# Antibody Fv substitutions against an archaeal FeoA-like protein

The target is an archaeal ferrous iron transporter FeoA-like domain-containing protein: MRAMEKKLSEMNFDEEGTVKQIEEEFRKQIAGMGIRVGKKVRMATKQPIKGPVVVEVDKAVTSLGLGVAEKIVVEVG

The starting antibody Fv, numbered sequentially along each chain, is: VH: QVQLVQSGAEVKKPGSSVKVSCKASGYTFNSYLLSWVRQAPGQGLEWIGGILPRYDATNYNAKFQGRVTITVDKSTTTAYMELSSLRSEDTAVYFCARDVVDEGGGYSVVWGQGTTVTVSS VL: DIQMTQSPSSLSASVGDRVTITCKASQSILSELAWYQQKPGKAPKFLIYAASTLSSGVPDRFSGSGSGTDFTLTISSLQPEDFATYFCQQLLIVPKTFGQGTKLEIK

This is the structural model for those sequences.
Amino acid sequence: MRAMEKKLSEMNFDEEGTVKQIEEEFRKQIAGMGIRVGKKVRMATKQPIKGPVVVEVDKAVTSLGLGVAEKIVVEVG
Amino acid sequence: QVQLVQSGAEVKKPGSSVKVSCKASGYTFNSYLLSWVRQAPGQGLEWIGGILPRYDATNYNAKFQGRVTITVDKSTTTAYMELSSLRSEDTAVYFCARDVVDEGGGYSVVWGQGTTVTVSS
Amino acid sequence: DIQMTQSPSSLSASVGDRVTITCKASQSILSELAWYQQKPGKAPKFLIYAASTLSSGVPDRFSGSGSGTDFTLTISSLQPEDFATYFCQQLLIVPKTFGQGTKLEIK
């Protein structure tokens, strides 16, 4: 089984992943959203062009701007 | 096009509950976050919470946790916000809004017309 | 929670004036900021996403700038329909807090 790493912004709709890295500069702010290394996240909404994504973490949803989502690496698969 | 139509004004007594509806049309209701925001008379805007209809998944401002419940009826594409244990400081206009979407042609946020809730004895 | 502080709280201006309104976040919100216009008795109208990107149908006399903690909304040549209250909102973390508003009045 080969796990695949991608940016959270690159997750497909309904895909689940585990957070592996968060850019150091934003780690504190992103943790305030409940998103930390080791947490499971699900891509709940993607925009067709640009715009925020909505993710589910611990049965709660939060929206993330693409700039934030690009700072989070997840492992899928 | 995209439209959010809210239920009518309410006058309530302290200690009671209110449930405001928000009927959505013109977009894929299940796919996008819908939020509730309120505005007390002469005051600014206060975010209450939001729901993603596909999963019935919510997130709330901690200030309202325990008093607010946001739900949807997917068959009628209608969102609801219920606020319990009402106080006079809950007097406000309550808005629903579909969060920002880029569907081509630019970004948009769509607001309902607002529902006035007055809490008085 | 992230606190959003707008300046000024109100201002008076004439048609044709250049107007600037600022919004300061209590911690960095990157560029995750929206601007809204609200007229009395109406729902807010979405103006700007991601600090600087105009919403569809918004006149180009409106512009936004900034990142981190300091943001500016500018109206380059004020029109009669621009008299309203303006709000910023941070979109980075829950709760998605708003600034207290800036009331723009005709002089």

All structures and binding outcomes here are computed predictions, and none has been measured.

## Heavy E103W

What happens when a glutamate in CDR-H3 becomes a bulky tryptophan?

Prediction: The design comes out about level with the start, which is retained. Heavy E103 only grazes target I49, and W103 only grazes target K46. Elsewhere, heavy G105 gains a backbone hydrogen bond to target I49 and heavy R54 a salt bridge to target D14, while heavy V100 and D102 lose hydrogen bonds. These changes may cancel.

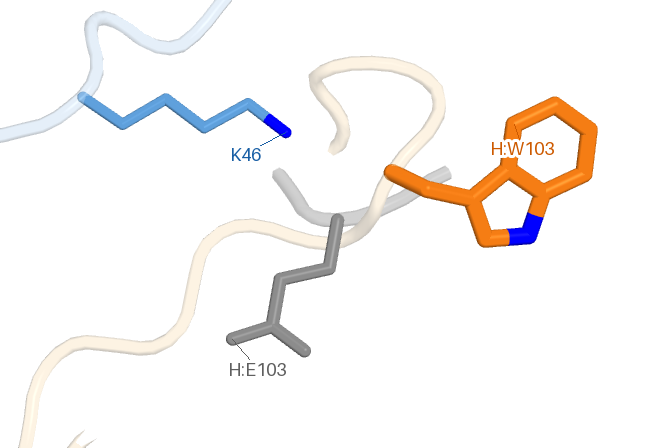
Heavy E103W near target K46, with the old binder laid onto the new pose, the old side chain gray, the new one orange and the target blue. These views use one predicted model apiece and draw its polar contacts as dashes; some don't hold up in repeat predictions, and the text doesn't count them.

## Heavy L52D and A57G

How does CDR-H2 respond to aspartate in place of leucine, together with glycine in place of alanine?

Prediction: This design is predicted to bind far worse than the start. Heavy L52 originally rests on target A44 and V61, and heavy A57 also meets V61. The variant cannot be placed reliably, so its contacts are unknown. Adding charge and removing a methyl group probably spoils a nonpolar patch, but neither substitution can be blamed alone.

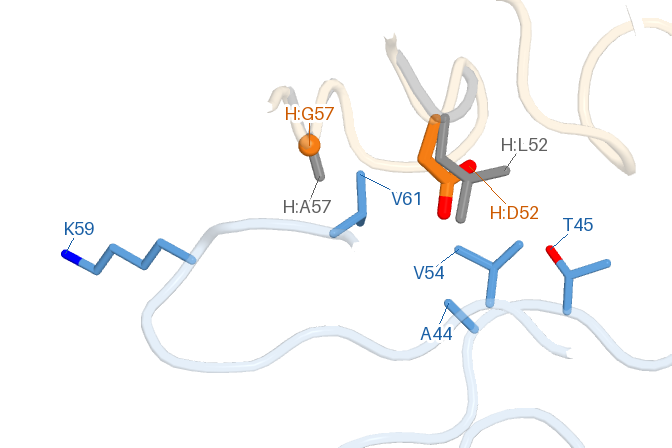
Heavy L52D and A57G laid onto the earlier pose, with target A44, T45, V54, K59 and V61.

## Light I93S

What follows from replacing a CDR-L3 isoleucine with a small, polar serine?

Prediction: The substitution is predicted to be harmful relative to the start. Light I93 lies against M33 on a target helix, and with serine no dependable binding arrangement emerges. Serine is probably too short and polar to cover the methionine.

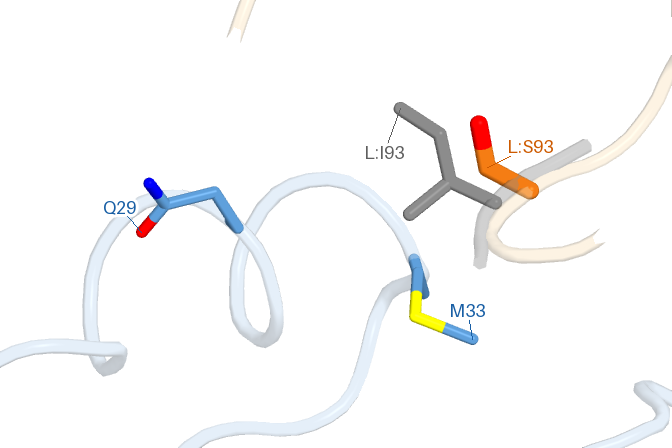
Light I93S with target Q29 and M33.

## Heavy G104S

How does the design fare when a CDR-H3 glycine becomes serine?

Prediction: It comes out ahead of the start, and heavy G104S is carried forward. Both residues merely brush target I49, so direct contact does not explain the gain. Heavy R54 acquires a salt bridge to target D14, and heavy Y55 settles against target R42 and E56. Meanwhile, heavy V100 releases target Q47 and P52, and heavy D102 loses its bond to the target K50 backbone. Serine is less flexible than glycine and may favor a loop shape that seats the antibody differently.

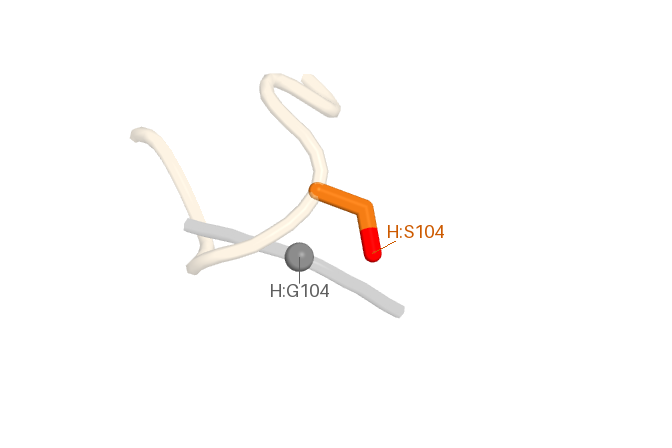
Heavy G104S, with the old binder laid onto the new pose and no target residue near enough to draw.

## Heavy V101T

Does it matter if a CDR-H3 valine becomes threonine, similar in shape but more polar?

Prediction: The substitution is predicted to be harmless, but brings no gain and is not kept. Heavy V101 touches target K46 and P48, whereas T101 touches only P48. A small, uncharged, branched side chain appears sufficient beside this target loop.

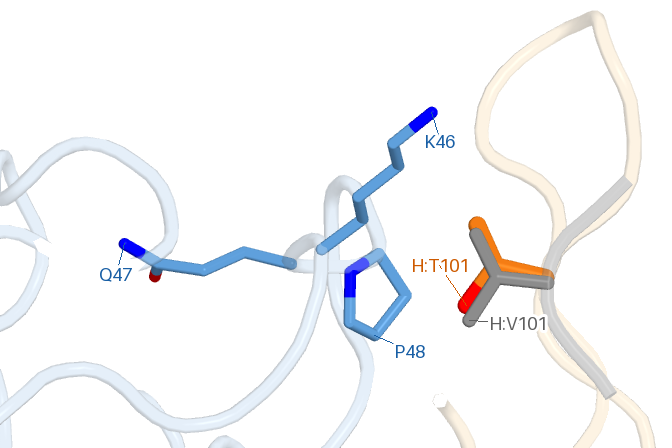
Heavy V101T with target K46, Q47 and P48.

## Light T53D

What does a negative charge do at this CDR-L2 position?

Prediction: The design falls behind the best design so far. Light T53 scarcely reaches target K50, while D53 lies against it and forms a salt bridge. Heavy V101 also loses contact with target K46. An exposed salt bridge may not repay the cost of stripping water from its charges, though the contacts leave the cause uncertain.

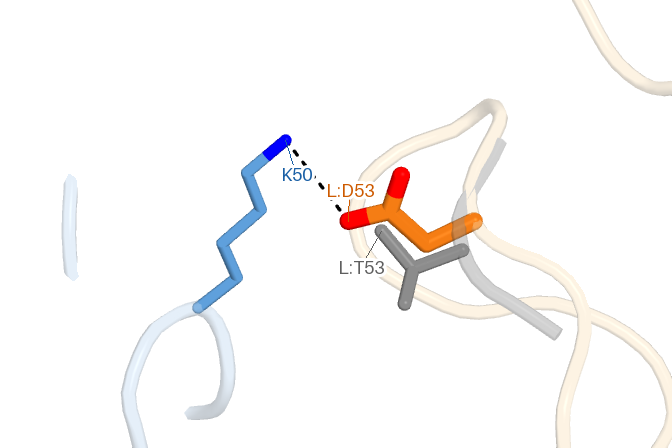
Light T53D with target K50.

## Light L30K

How does lysine compare with leucine in CDR-L1?

Prediction: Predicted binding is about the same, so leucine stays. Light L30 contacts target F26, G67 and K71. Lysine keeps F26 and G67, gives up K71 and forms a salt bridge with target E25. Its hydrocarbon stem probably stands in for leucine, and the new charge pair brings no clear net benefit.

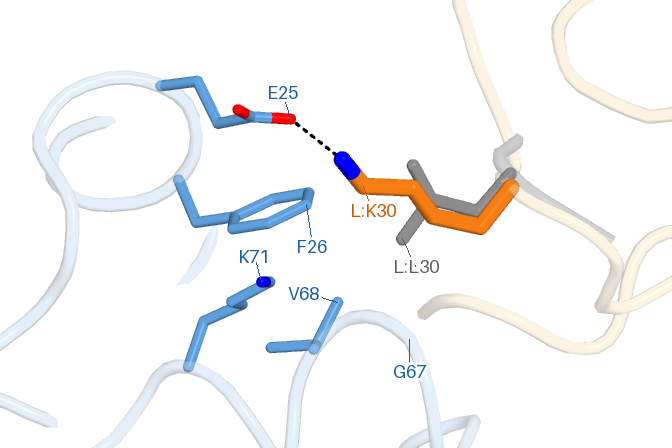
Light L30K with target E25, F26, G67, V68 and K71.

## Heavy T58L and V101D

What results from combining a leucine in CDR-H2 with an aspartate in CDR-H3?

Prediction: The pair comes out far behind the best design so far. The backbone hydrogen bond from heavy position 58 moves from target V61 to S63. Heavy position 101 leaves target K46 and P48 for a salt bridge with target K28. Such different partners suggest that the antibody has shifted on the target. The new charge may contribute, but neither substitution is tested alone.

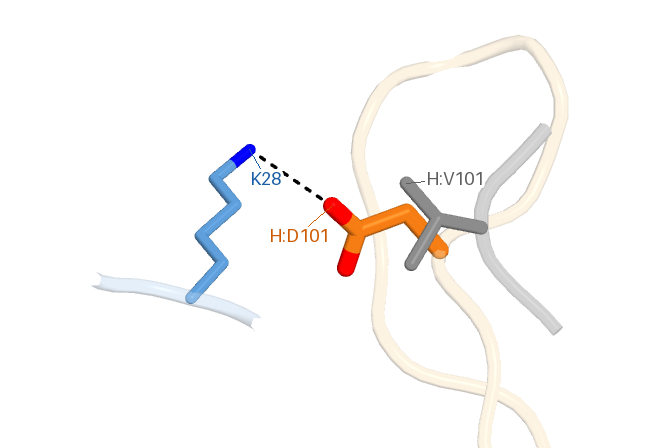
Heavy V101D with target K28, the old binder laid onto the new pose.

## Heavy G105V

What is the effect of exchanging this CDR-H3 glycine for a branched valine?

Prediction: Valine is predicted to be harmful. In the best design so far, heavy G105 forms a backbone-to-backbone hydrogen bond with target I49. V105 makes no lasting contact, and heavy L52, V101 and Y107 lose their packing on target T45, K46 and P48, respectively. Glycine may allow a close approach or a backbone bend that valine cannot adopt.

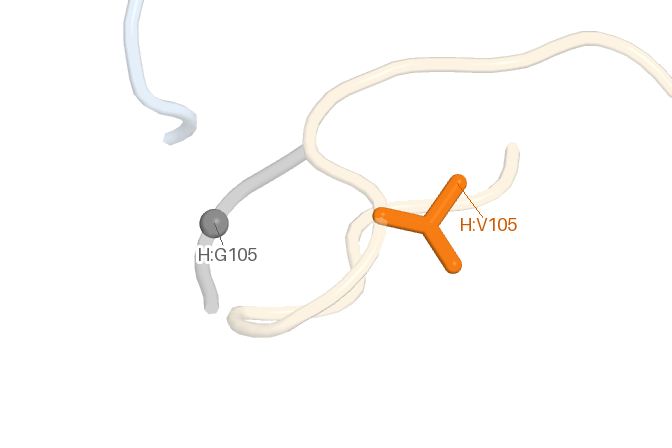
Heavy G105V, with the old binder laid onto the new pose and no target residue near enough to draw.

## Heavy R54F

What happens when a CDR-H2 arginine gives way to phenylalanine?

Prediction: The design is predicted to bind worse than the best design so far. Heavy R54 leans on target F13 and forms a salt bridge with target D14. F54 holds neither, despite the possibility of pairing aromatic rings. Arginine's flexible reach and polar tip seem to suit this spot better than a rigid ring.

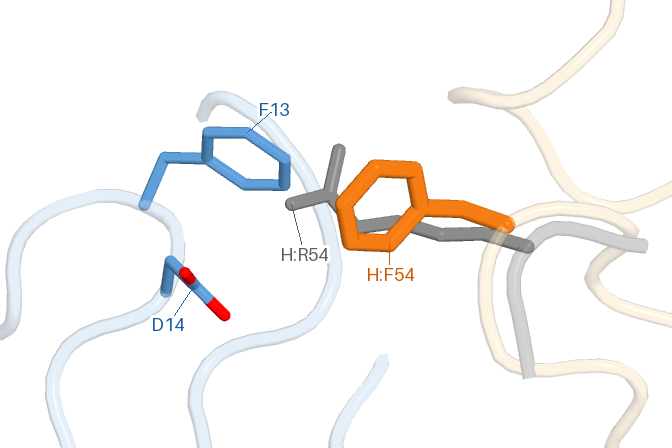
Heavy R54F with target F13 and D14.

## Light L30W

How does tryptophan fare in place of the CDR-L1 leucine?

Prediction: It comes out behind in the prediction, and leucine remains. Light W30 retains the contacts with target F26 and K71 but loses G67, and heavy L52 loses target T45. The large ring may be unable to settle near target G67 as leucine and lysine do.

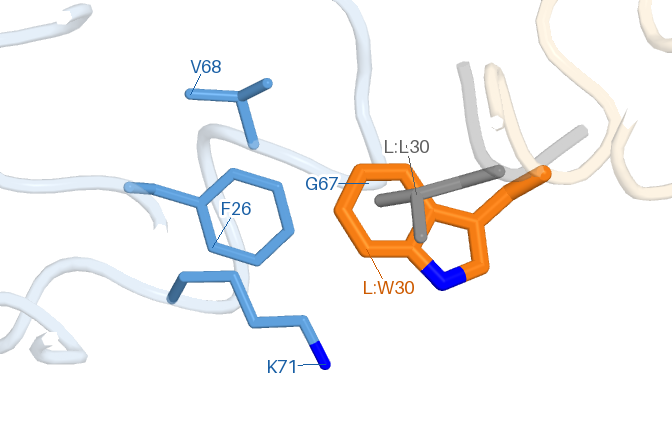
Light L30W with target F26, G67, V68 and K71.

## Heavy L33W

What does the same leucine-to-tryptophan exchange do in CDR-H1?

Prediction: It roughly ties with the best design so far and is not adopted. Heavy L33 touches target V54, while W33 extends across the strand residues V54, V61 and S63. However, heavy A57, heavy V101 and light L91 lose contact with target A60, K46 and P52, respectively. The ring appears to fit, with its extra coverage perhaps offset by those losses.

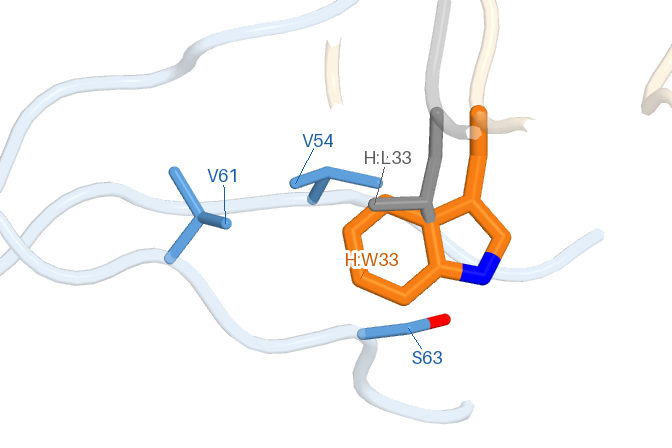
Heavy L33W with target V54, V61 and S63.

## Heavy Y55L

What comes of replacing a CDR-H2 tyrosine with the smaller leucine?

Prediction: The substitution is predicted to be helpful and joins heavy G104S in the best design so far. Heavy Y55 hydrogen-bonds to target D14 and touches R42, A44 and E56, of which leucine keeps only E56. Neighboring heavy R54 trades its salt bridge with target D14 for a hydrogen bond to the target A44 backbone. Removing the ring may let the arginine sit more favorably, outweighing the lost contacts.

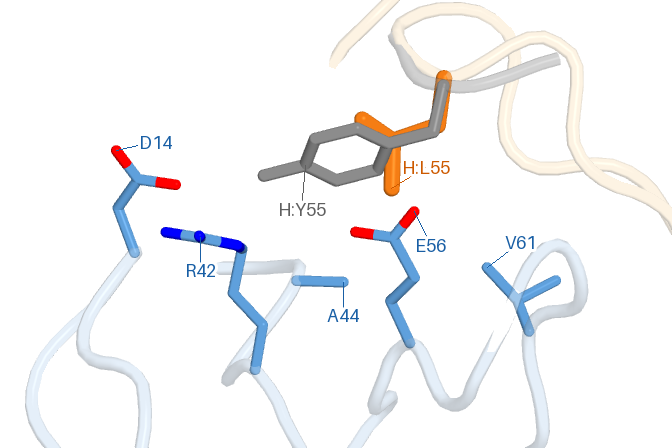
Heavy Y55L with target D14, R42, A44, E56 and V61.

## Light L30F

How does phenylalanine compare with the CDR-L1 leucine?

Prediction: The design comes out about even with the best design so far, which stands. Light L30 now contacts target F26, G67, V68 and K71, and F30 keeps all but V68. Light L92 shifts from target F26 to G67. Unlike tryptophan, phenylalanine preserves the contact with target G67, which may be why it is tolerated.

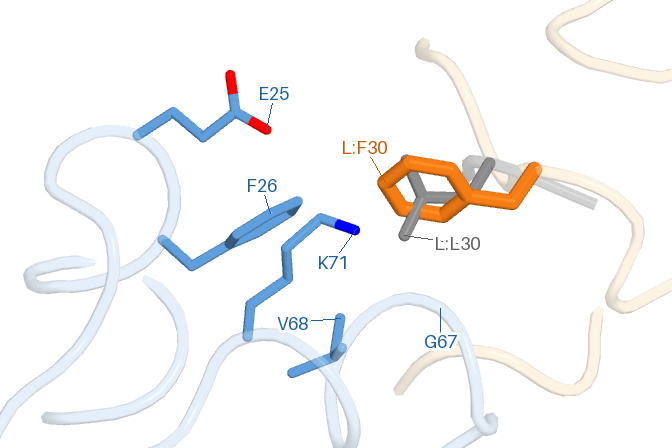
Light L30F with target E25, F26, G67, V68 and K71.

## Light L30F and E32D

What if that phenylalanine is combined with shortening a nearby CDR-L1 glutamate to aspartate?

Prediction: This design is predicted to bind better, and both substitutions are carried forward. Light F30 again contacts target F26, G67 and K71. Light D32 keeps glutamate's hydrogen bonds to the backbone of target L66 and G67 and its contact with G65, but no longer packs against L66. Because L30F alone changes little, the gain points to E32D, either by itself or in combination. The shorter side chain may hold the same backbone bonds while giving up less freedom of movement.

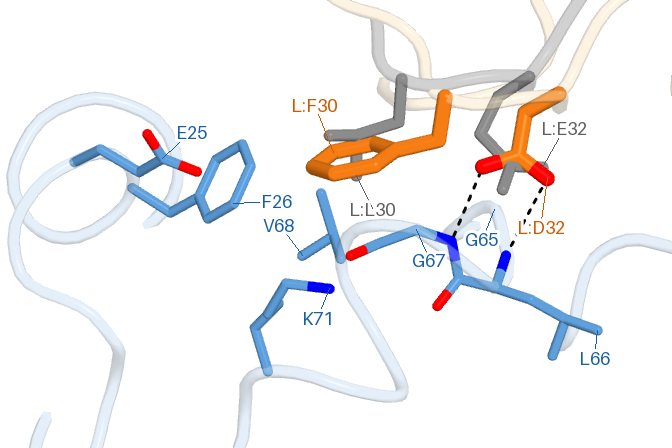
Light L30F and E32D with target F26, G65, L66, G67 and K71.

## Heavy T58V and light L91T

What follows when a CDR-H2 threonine becomes valine and a CDR-L3 leucine becomes threonine?

Prediction: Together they are predicted to be harmless, without improving on the best design so far, and neither is kept. Heavy position 58 only skims the target with either side chain. Light T91 preserves the backbone-to-backbone hydrogen bond that L91 makes with target G65, although light V94 loses target M33. A bond made through the backbone plausibly leaves some freedom in the side chain.

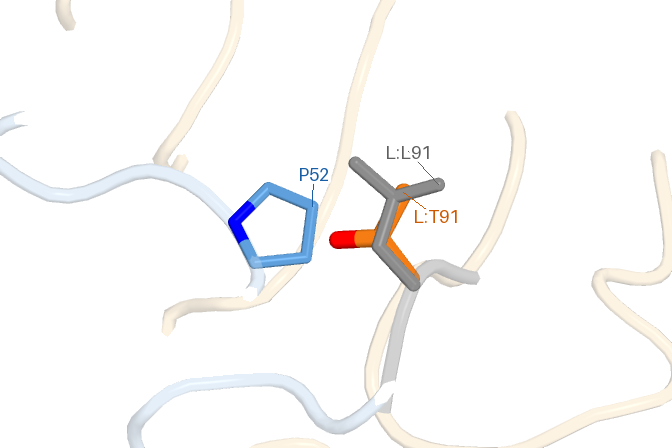
Light L91T with target P52.

## Heavy R54M and light D32T

What happens when a CDR-H2 arginine and a CDR-L1 aspartate both become uncharged?

Prediction: The design lands far behind the best design so far. Beforehand, heavy R54 contacts target F13 and bonds to the A44 backbone, while light D32 bonds to the backbone of target L66 and G67. No trustworthy placement is found for the variant. Methionine lacks arginine's hydrogen-bond donors and threonine lacks aspartate's carboxylate, so both anchors may be weakened, but their shares of the loss cannot be separated.

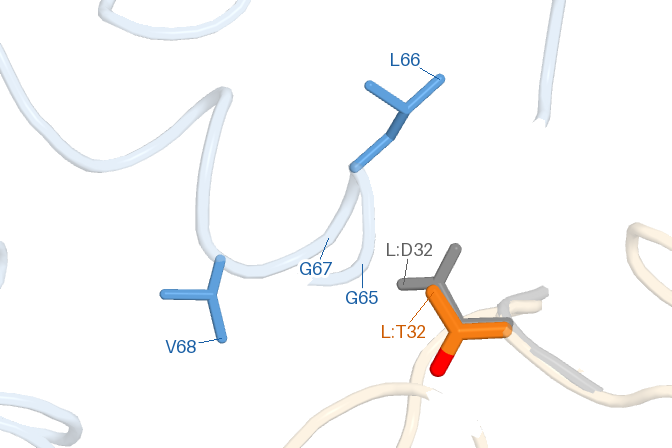
Light D32T laid onto the earlier pose, with target G65, L66, G67 and V68.

## Light Y49T and V94Y

How does the design respond to losing a framework tyrosine and gaining one in CDR-L3?

Prediction: Predicted binding hardly changes, and the pair is not adopted. Light Y49 lies against target K50, whereas T49 hydrogen-bonds to its backbone. Light position 94 moves from target M33 to T62 and S63, and heavy L33 loses target V54. The exchanged contacts may be of similar worth, or one substitution may mask the other.

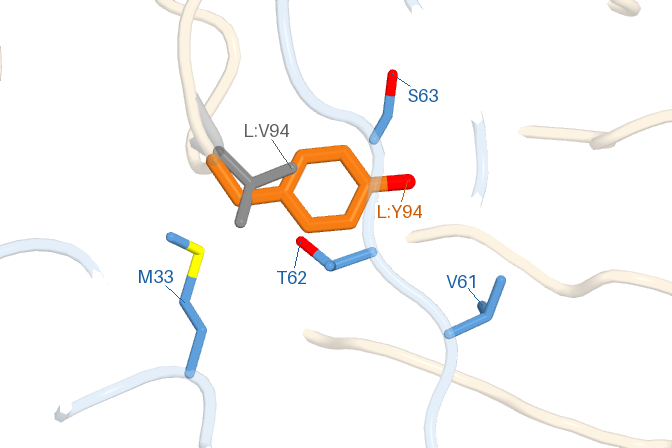
Light V94Y with target M33, V61, T62 and S63.

## Heavy Y55L and G104S with light L30F and E32D

The best design overall carries these four substitutions and is predicted to bind far better than the start, with a confidently modelled interface.

Its sequence is: VH: QVQLVQSGAEVKKPGSSVKVSCKASGYTFNSYLLSWVRQAPGQGLEWIGGILPRLDATNYNAKFQGRVTITVDKSTTTAYMELSSLRSEDTAVYFCARDVVDESGGYSVVWGQGTTVTVSS VL: DIQMTQSPSSLSASVGDRVTITCKASQSIFSDLAWYQQKPGKAPKFLIYAASTLSSGVPDRFSGSGSGTDFTLTISSLQPEDFATYFCQQLLIVPKTFGQGTKLEIK

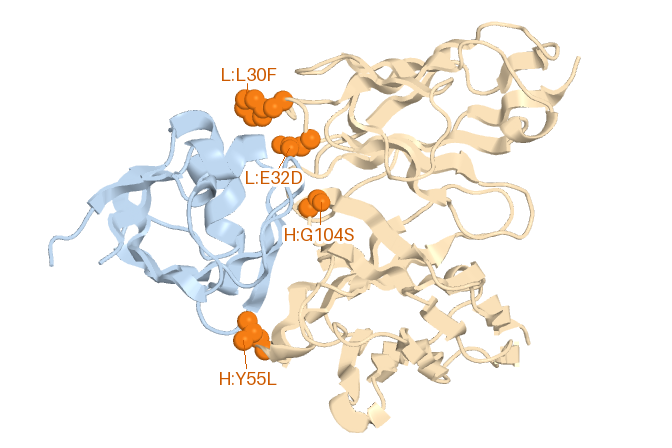
The whole final complex, with the target pale blue, the binder pale orange and the side chains that differ from the start as orange spheres.

## What this target wants from a binder

The predictions favor nonpolar cover on both the target's strands and its helices. Heavy L33, L52 and A57 cover the patch around target A44, V54 and V61. Light F30, L92, I93 and V94 cover target F26, M33 and V68. Light position 93 favors isoleucine over serine, while light position 30 accepts leucine, phenylalanine or lysine.

The favored polar contacts largely reach the target's backbone. Aspartate at light 32 bonds to target L66 and G67, arginine at heavy 54 to target A44, and glycine at heavy 105 to target I49, while the light L91 and L92 backbones meet target G65. Leucine at heavy 55 and serine at heavy 104 are also favored, possibly for how they position their neighbors.

The predictions argue against tryptophan at light 30, aspartate at light 53, serine at light 93, phenylalanine at heavy 54 and valine at heavy 105. The largest predicted losses come from paired substitutions that put aspartate at a nonpolar contact or remove the charged side chains bonding to the target's backbone. A new salt bridge or a larger ring does not by itself signal better predicted binding.